Shaping a nanobody against an LpdD-like protein

The target is an LpdD-like chaperone-like domain-containing protein from Bacillota, and the sequence used here may be just one domain of it. The site is a mostly helical surface, with a little strand and loop, that mixes hydrophobic and charged side chains.

Target sequence: MNSIRERVGTGKYVVEGFAIWCGEALNITIGGGEKYHIGAVGIAIPSSLKGENKRSATTSVLCIQEHKEDEYARYAAKHLATALDCVVTVSIGIHIDDVSKEDIEVLSNNFKEIIDKFEKSLSSRTKSKSSLSYF

Starting nanobody: QVQLQESGGGLVQPGGSLRLSCAASGRTLSFSDHSWFRQAPGKEREFVAVAFWFFGKTFYADSVQGRFTVSRDDAKNTVYLQMNSLKPEDTAVYYCAITVYTTGTTSTTYWGQGTQVTVSS

A model of the two together, with the target as the first chain:
């Protein structure tokens, strides 16, 4: 089973994840902060936009706890499904106790960076996609 | 493109209340931080409040903590600033700002045109 591991930041600002190809689809788990958990699960299915030459993705999210991981899951799944043109599921939990404004700024940047890293690394290891579409 | 339309400013007596609105168009408020800044005549624009989409936390400048509250209504694609116990030093032009995140660490901030709040006896 093919897998990719990514990590950004250190200490309480760590965001790390593990992506596994399940056929032509991805299953990704992302954890971060001081305590890892699953706060939300999202799935995105790529689609074409009419009148524009850009892909998009239809998303669905289940929030396991009462807070904002649903938006993280939605963001990650939508971004990666759009970029990689495949179904993406994401399980995500990021937590810091007594989070400050500065803590959020660092963690949100690290979260966005790990999504970018996954996009790059998963594109280069595509199991069912042609790399020639990048001309 | 995101367009922001602020409303709800005006003249109010000390101790009064106002609710500012910032209606967004061109995209939903998903994956965006929203904030309020203000600028008094002859002064620098200063931070008032921010609501982060990450963690869903809000933060306020010390000068408004406990008096101002940020909220949003996703159905109306609108953010609000509830201002209570207003003081003359709150007199300023208030600006709504929305920060959207695009690719990686790239972000874009969109600004409203501002709404005047005047607190005078």
């Amino acid at each position: 089973m093919n897998s990719i591991r990514e990590r950004v930041g250190t200490g309480k600002y760590v965001v790390e994840g593990f992506a596994i190809w399940c056929g032509e689809a991805l299953n990704i788990t992302i954890g971060g902060g001081e305590k890892y958990h699953i706060g939300a699960v999202g799935i995105a299915i790529p689609s074409s936009l009419k009148g524009e030459n850009k892909r998009s993705a239809t998303t669905s999210v289940l929030c396991i706890q009462e807070h904002k991981e649903d938006e993280y899951a939605r963001y990650a799944a939508k971004h990666l499904a759009t970029a990689l043109d495949c179904v993406v599921t994401v399980s995500i939990g990021i937590h810091i106790d007594d989070v400050s404004k500065e803590d959020i700024e660092v963690l949100s940047n690290n979260f966005k960076e790990i999504i970018d890293k996954f996009e790059k690394s998963l594109s280069s290891r595509t199991k069912s996609k042609s790399s020639l579409s990048y001309f | 493109q995101v367009q922001l339309q602020e409303s709800g400013g005006g003249l109010v007596q000390p101790g009064g209340s106002l609710r500012l609105s910032c209606a967004a168009s061109g995209r939903t408020l998903s994956f965006s931080d929203h904030s309020w800044f203000r600028q008094a005549p002859g002064k620098e624009r200063e931070f008032v409040a921010v609501a982060f989409w990450f963690f869903g936390k809000t933060f306020y400048a010390d000068s408004v903590q406990g008096r101002f509250t940020v909220s949003r209504d996703d159905a109306k694609n609108t953010v609000y600033l509830q201002m209570n116990s207003l003081k003359p030093e709150d007199t300023a032009v208030y600006y709504c700002a929305i920060t959207v995140y695009t690719t990686g660490t790239t972000s874009t901030t969109y600004w409203g045109q501002g709404t005047q709040v005047t607190v005078s006896s």

Every structure and outcome here is computed by a model, and none has been measured. Residues are numbered sequentially along each chain, without an antibody numbering scheme. Each step makes a substitution in the binder and is compared with the incumbent, the best design so far. The starting nanobody has no reliably modelled position on the target, so its contacts are unknown.

We begin in CDR3, the binder's third variable loop. Does Thr106→Ser make this binder stickier to the target? Prediction: no, about equally sticky. Serine keeps the hydroxyl and drops a methyl group, and the binder's placement remains uncertain. The starting design stays the incumbent.

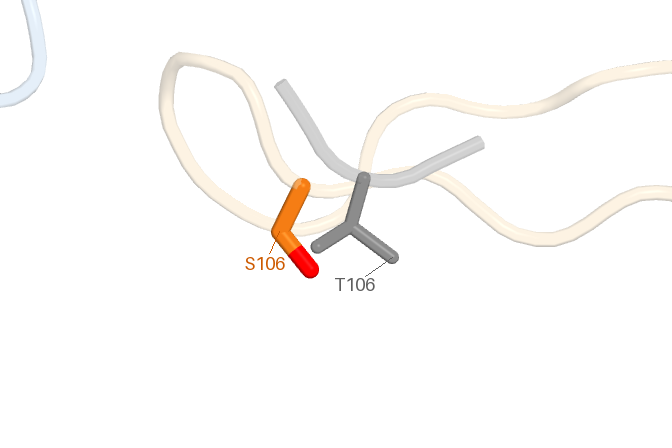
Thr106→Ser, with the old side chain gray and the new one orange; target residues are blue in the close-ups, but none is near enough to draw here. These views use one predicted model apiece and draw its polar contacts as dashes; a bond that most other predictions lack is treated as absent in the text.

Phe59 is an aromatic residue in the binder's CDR2. Is there any binding benefit from Phe59→Val? Prediction: none, it's a liability. Valine is hydrophobic too, but much smaller. Lost surface may be the cost, though there is no dependable complex to check this against.

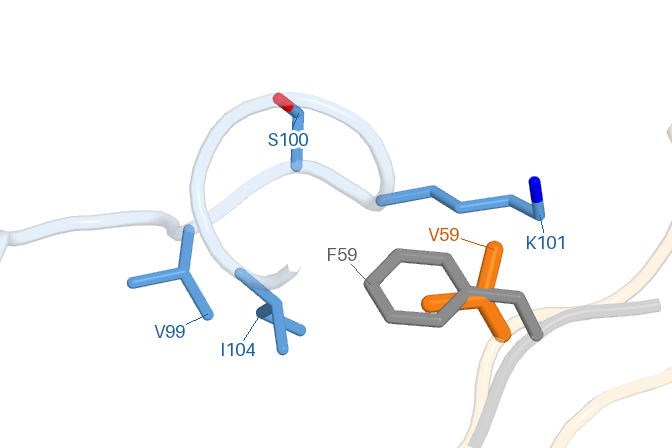
Phe59→Val near target Val99, Ser100, Lys101 and Ile104.

Back in CDR3, Gly104 has no side chain and no known partner. Is Gly104→Gln beneficial, detrimental or neutral? Prediction: detrimental. The binder still does not settle on the target. Glycine allows backbone angles that other residues resist, and the loop may need them.

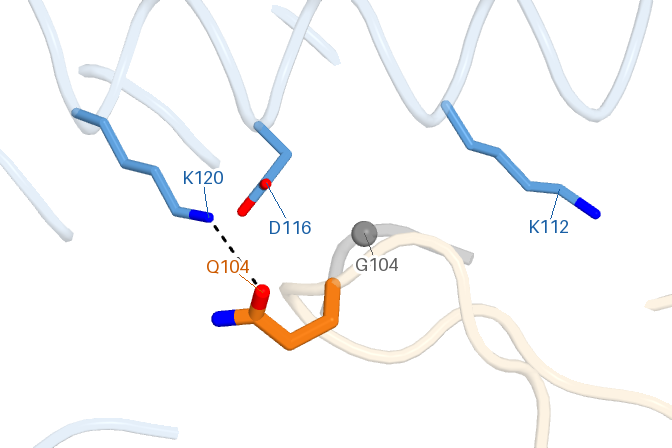
Gly104→Gln near target Lys112, Asp116 and Lys120.

Does Phe59→Glu, which puts a negative charge in CDR2, reduce the binder's affinity? Prediction: yes, affinity seems to decrease. No trustworthy contacts emerge to explain it, but an acid is a poor chemical stand-in for a nonpolar ring.

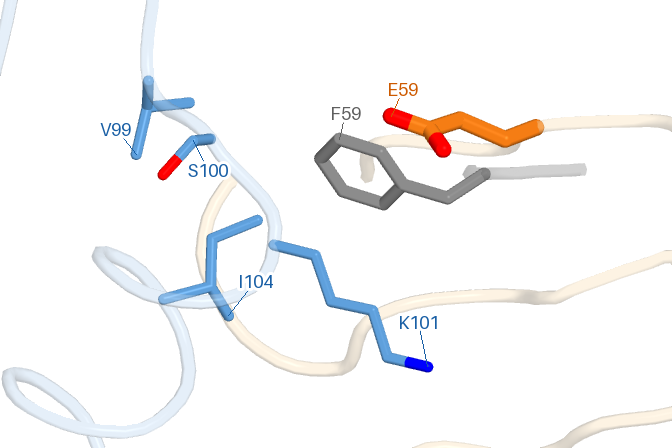
Phe59→Glu near target Val99, Ser100, Lys101 and Ile104.

Which direction does binding move with Gly104→Val in CDR3? Prediction: downward, with the placement again unresolved. Polar and hydrophobic replacements both lose here, which suggests that the trouble is having a side chain at all.

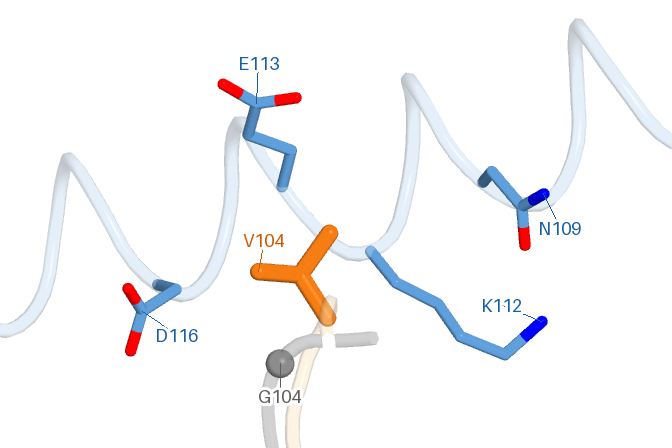
Gly104→Val near target Asn109, Lys112, Glu113 and Asp116.

Lysine offers CDR2 a long, flexible chain with a positive tip. Does Phe59→Lys make the binder stickier? Prediction: no, less sticky. The complex stays ill-defined. Since both charges fare worse than phenylalanine, the sign of the charge is probably not the issue.

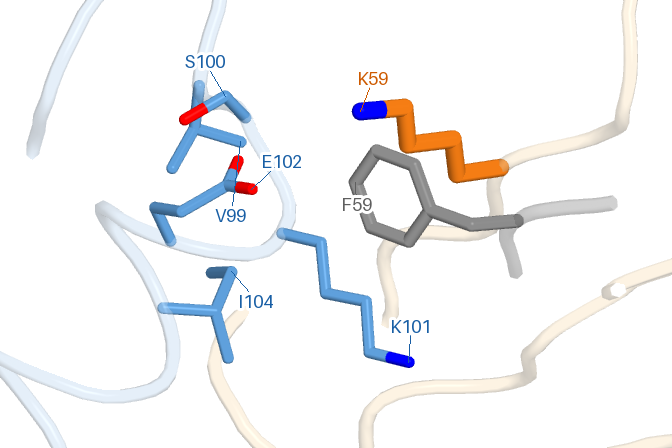
Phe59→Lys near target Val99, Ser100, Lys101, Glu102 and Ile104.

Glutamine is polar but uncharged. Is there any binding benefit from Phe59→Gln? Prediction: none, it does harm. There are still no firm contacts to read, but avoiding a charge does not seem to make up for losing the ring.

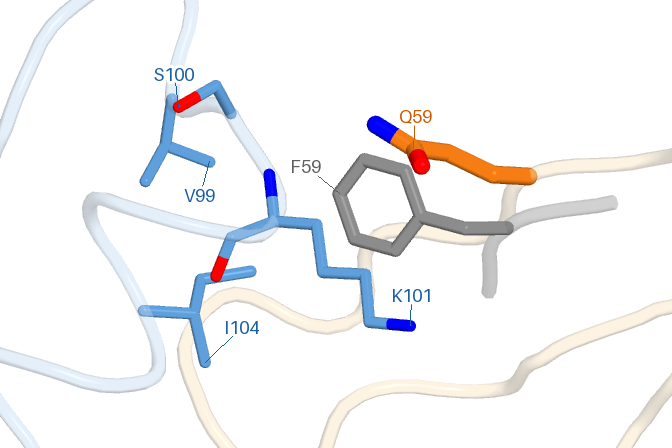
Phe59→Gln near target Val99, Ser100, Lys101 and Ile104.

Phe54 lies in a run of aromatic residues in the binder's CDR2, its partners also unknown. Which label fits Phe54→Gln: beneficial, detrimental or neutral? Prediction: detrimental. The model cannot place this variant with confidence either. An amide is costly to bury without hydrogen-bond partners, so the position may prefer something nonpolar.

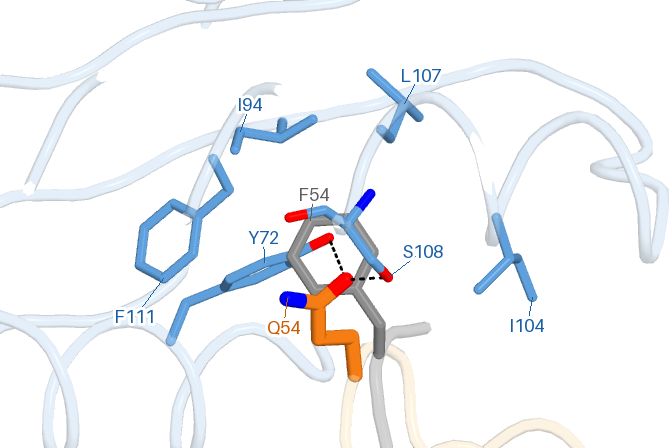
Phe54→Gln near target Tyr72, Ile94, Leu107 and Phe111.

Does Phe59→Asn, which installs a shorter amide in CDR2, reduce affinity? Prediction: yes, it seems to fall, and the binder remains unplaced. Small hydrophobic, charged and neutral polar residues have all lost here, pointing to a need for phenylalanine's broad, flat surface.

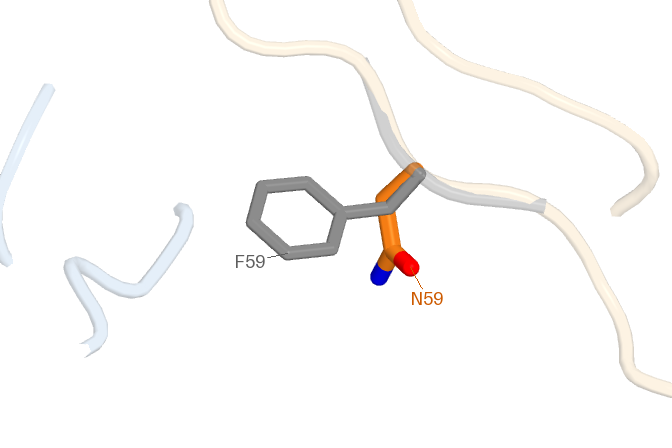
Phe59→Asn, with the old binder laid onto the new pose and no target residue near enough to draw.

Thr103 is a branched CDR3 residue just before Gly104, with no established contacts. Which direction does binding move with Thr103→Gly? Prediction: sharply upward. The binder now takes a well-defined position, although Gly103 itself only grazes target Asn109, Lys112 and Glu113. Such light contact hardly explains the gain. More likely, removing the side chain lets the loop bend and lie close to the target helix. This variant becomes the incumbent.

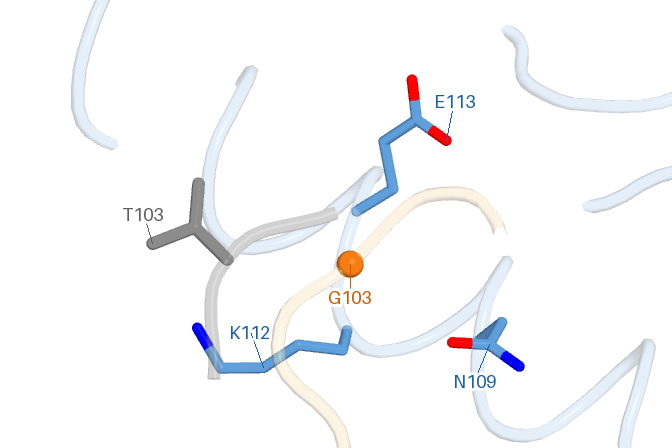
Thr103→Gly near target Asn109, Lys112 and Glu113, with the old binder laid onto the new pose.

In this complex, the binder's CDR3 residue Tyr101 rests against target Ser108, Asn109 and Lys112. Does Tyr101→Phe make the binder stickier? Prediction: no, far less sticky. The new ring keeps only Lys112. The binder's Phe31, in CDR1, loses target Ser108 and Phe111, and its Gly104 loses a backbone hydrogen bond to target Glu113. Its Phe54 picks up target Ile104 and Ser108, without compensating. The missing hydroxyl may help seat the ring on this polar stretch of helix, though no specific hydrogen bond accounts for that.

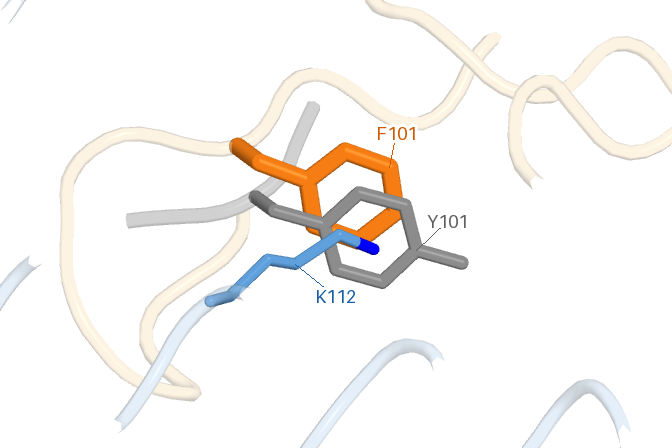
Tyr101→Phe near target Lys112, with the old binder laid onto the new pose.

The incumbent's Phe54 sits in a hydrophobic patch formed by target Tyr72, Ile94, Leu107 and Phe111. Is there any binding benefit from Phe54→Met? Prediction: yes, a clear benefit. Methionine keeps Tyr72, Leu107 and Phe111 and trades Ile94 for Ser108. It is long and flexible like glutamine but nonpolar, and probably adapts to the patch better than a rigid ring. Met54 joins Gly103 in the new incumbent.

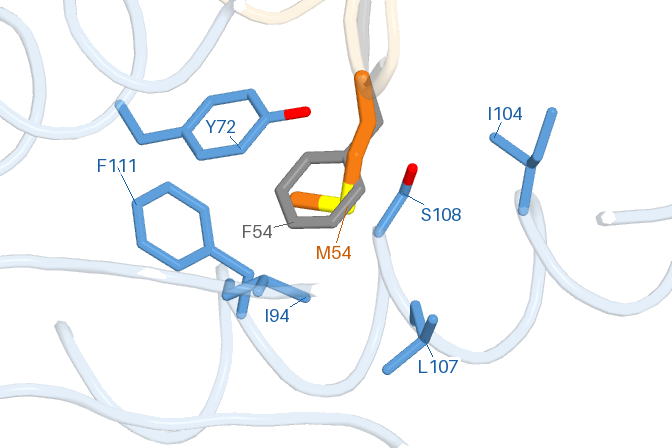
Phe54→Met among target Tyr72, Ile94, Leu107, Ser108 and Phe111.

With Met54 in place, the backbone of the binder's Gly103 hydrogen-bonds to target Asn109. Is Gly103→Ala beneficial, detrimental or neutral? Prediction: detrimental. Alanine merely brushes target Lys112 and Asp116. The bond to Asn109 goes, as does the one from the backbone of binder Thr106 to the same residue. Even a methyl group appears to disturb the loop's fit, consistent with threonine's poor showing.

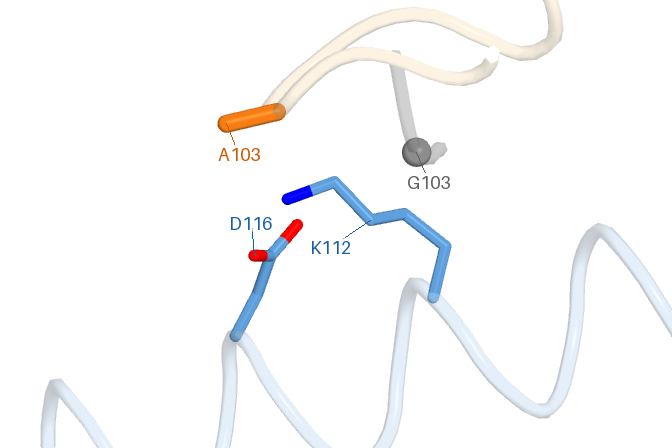
Gly103→Ala near target Lys112 and Asp116, with the old binder laid onto the new pose.

The incumbent's Tyr101 now lies along target Glu105, Ser108, Asn109 and Lys112. Does Tyr101→Glu reduce affinity? Prediction: yes, it seems to drop steeply. The model can no longer place the binder reliably. Glutamate might in principle pair with Lys112, but it lacks the ring and could be repelled by Glu105. Taken with the phenylalanine result, this suggests that both ring and hydroxyl matter.

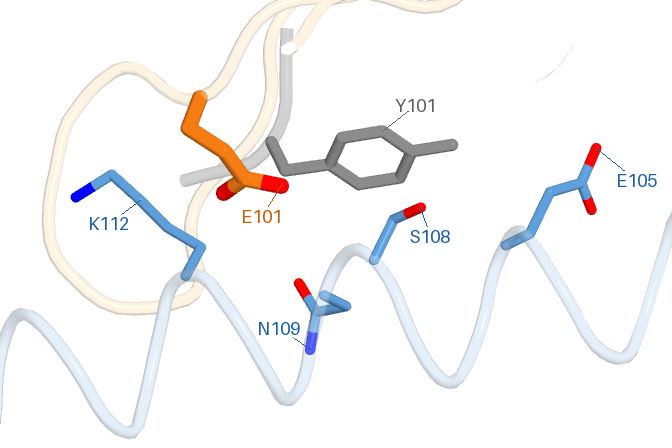
Tyr101→Glu near target Glu105, Ser108, Asn109 and Lys112, with the variant laid onto the earlier design's pose.

The binder's Met54 touches target Tyr72, Leu107, Ser108 and Phe111. Which direction does binding move with Met54→Val? Prediction: a long way downward. Valine reaches only Tyr72. The neighboring binder residue Phe55 gives up target Val99 and its backbone hydrogen bond to Tyr72, instead leaning against Tyr72 and bonding backbone to backbone with target Lys68. Binder Phe31 also loses target Ser108. Valine is probably too short to fill the patch, so the loop rearranges.

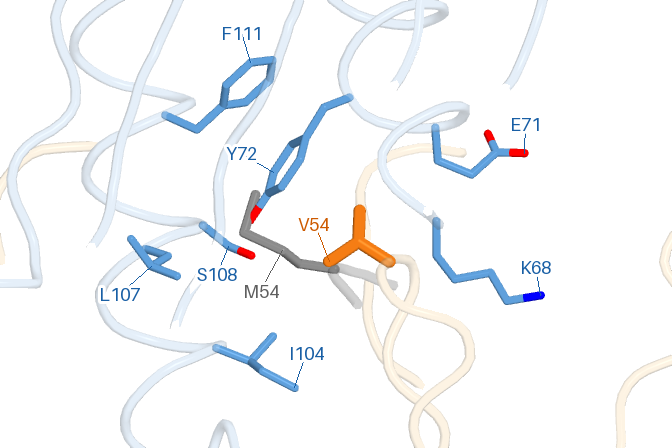
Met54→Val near target Lys68, Tyr72, Leu107, Ser108 and Phe111.

Also in the binder's CDR2, Phe52 covers target Lys101, Ile104 and Glu105. Does Phe52→Pro make the binder stickier? Prediction: no, less sticky. Proline holds only Ile104. Elsewhere, binder Lys57 loses target Ile104 but hydrogen-bonds to the backbone of target Val99, while binder Ser30 and Met54 gain target Tyr75 and Ile94, respectively. Binder Phe31 loses target Ser108, and binder Tyr101 loses target Lys112. A smaller ring and a constrained backbone probably shift the wider interface.

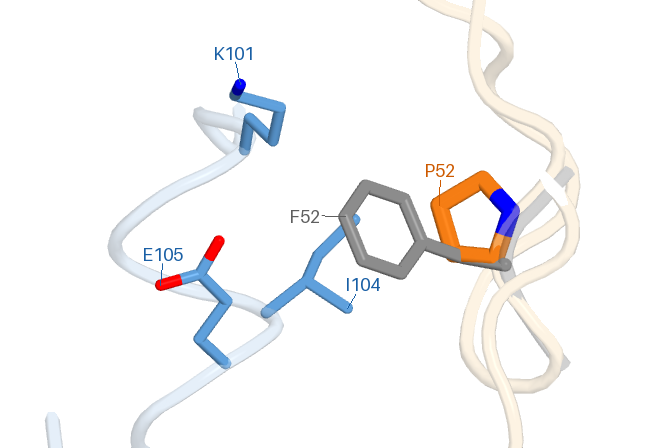
Phe52→Pro near target Lys101, Ile104 and Glu105.

The best design overall carries Phe54→Met + Thr103→Gly. It has a confidently modelled interface and is predicted to bind far better than the start.

Final nanobody: QVQLQESGGGLVQPGGSLRLSCAASGRTLSFSDHSWFRQAPGKEREFVAVAFWMFGKTFYADSVQGRFTVSRDDAKNTVYLQMNSLKPEDTAVYYCAITVYTGGTTSTTYWGQGTQVTVSS

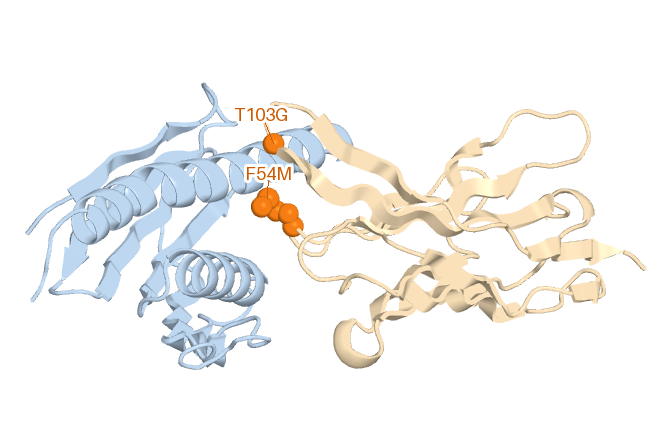
The whole final complex, with the target pale blue, the binder pale orange and the side chains that differ from the start as orange spheres.

For this target, the predictions favor a hydrophobic CDR2 paired with a closely fitting CDR3. The patch around target Tyr72, Leu107 and Phe111 suits a long, nonpolar side chain at binder position 54, methionine above phenylalanine. Binder Phe52 and Phe59 cover target Lys101 and Ile104, and both are best left aromatic. Binder Phe31 and Trp53 meet target Tyr75 and Phe111, and binder Phe55 meets target Ile94, Val99, Ile104 and Leu107, though no step tests these positions.

Along the polar stretch from target Glu105 to Glu113, the predictions favor tyrosine at binder position 101 and glycines at 103 and 104. Here the binder's backbone does the hydrogen bonding, from positions 103, 105 and 106 to target Asn109 and from 104 to target Glu113. In the binder, they argue against side chains at either glycine, short or polar residues at 54, proline at 52, and giving up the ring at 59 or any part of the tyrosine at 101.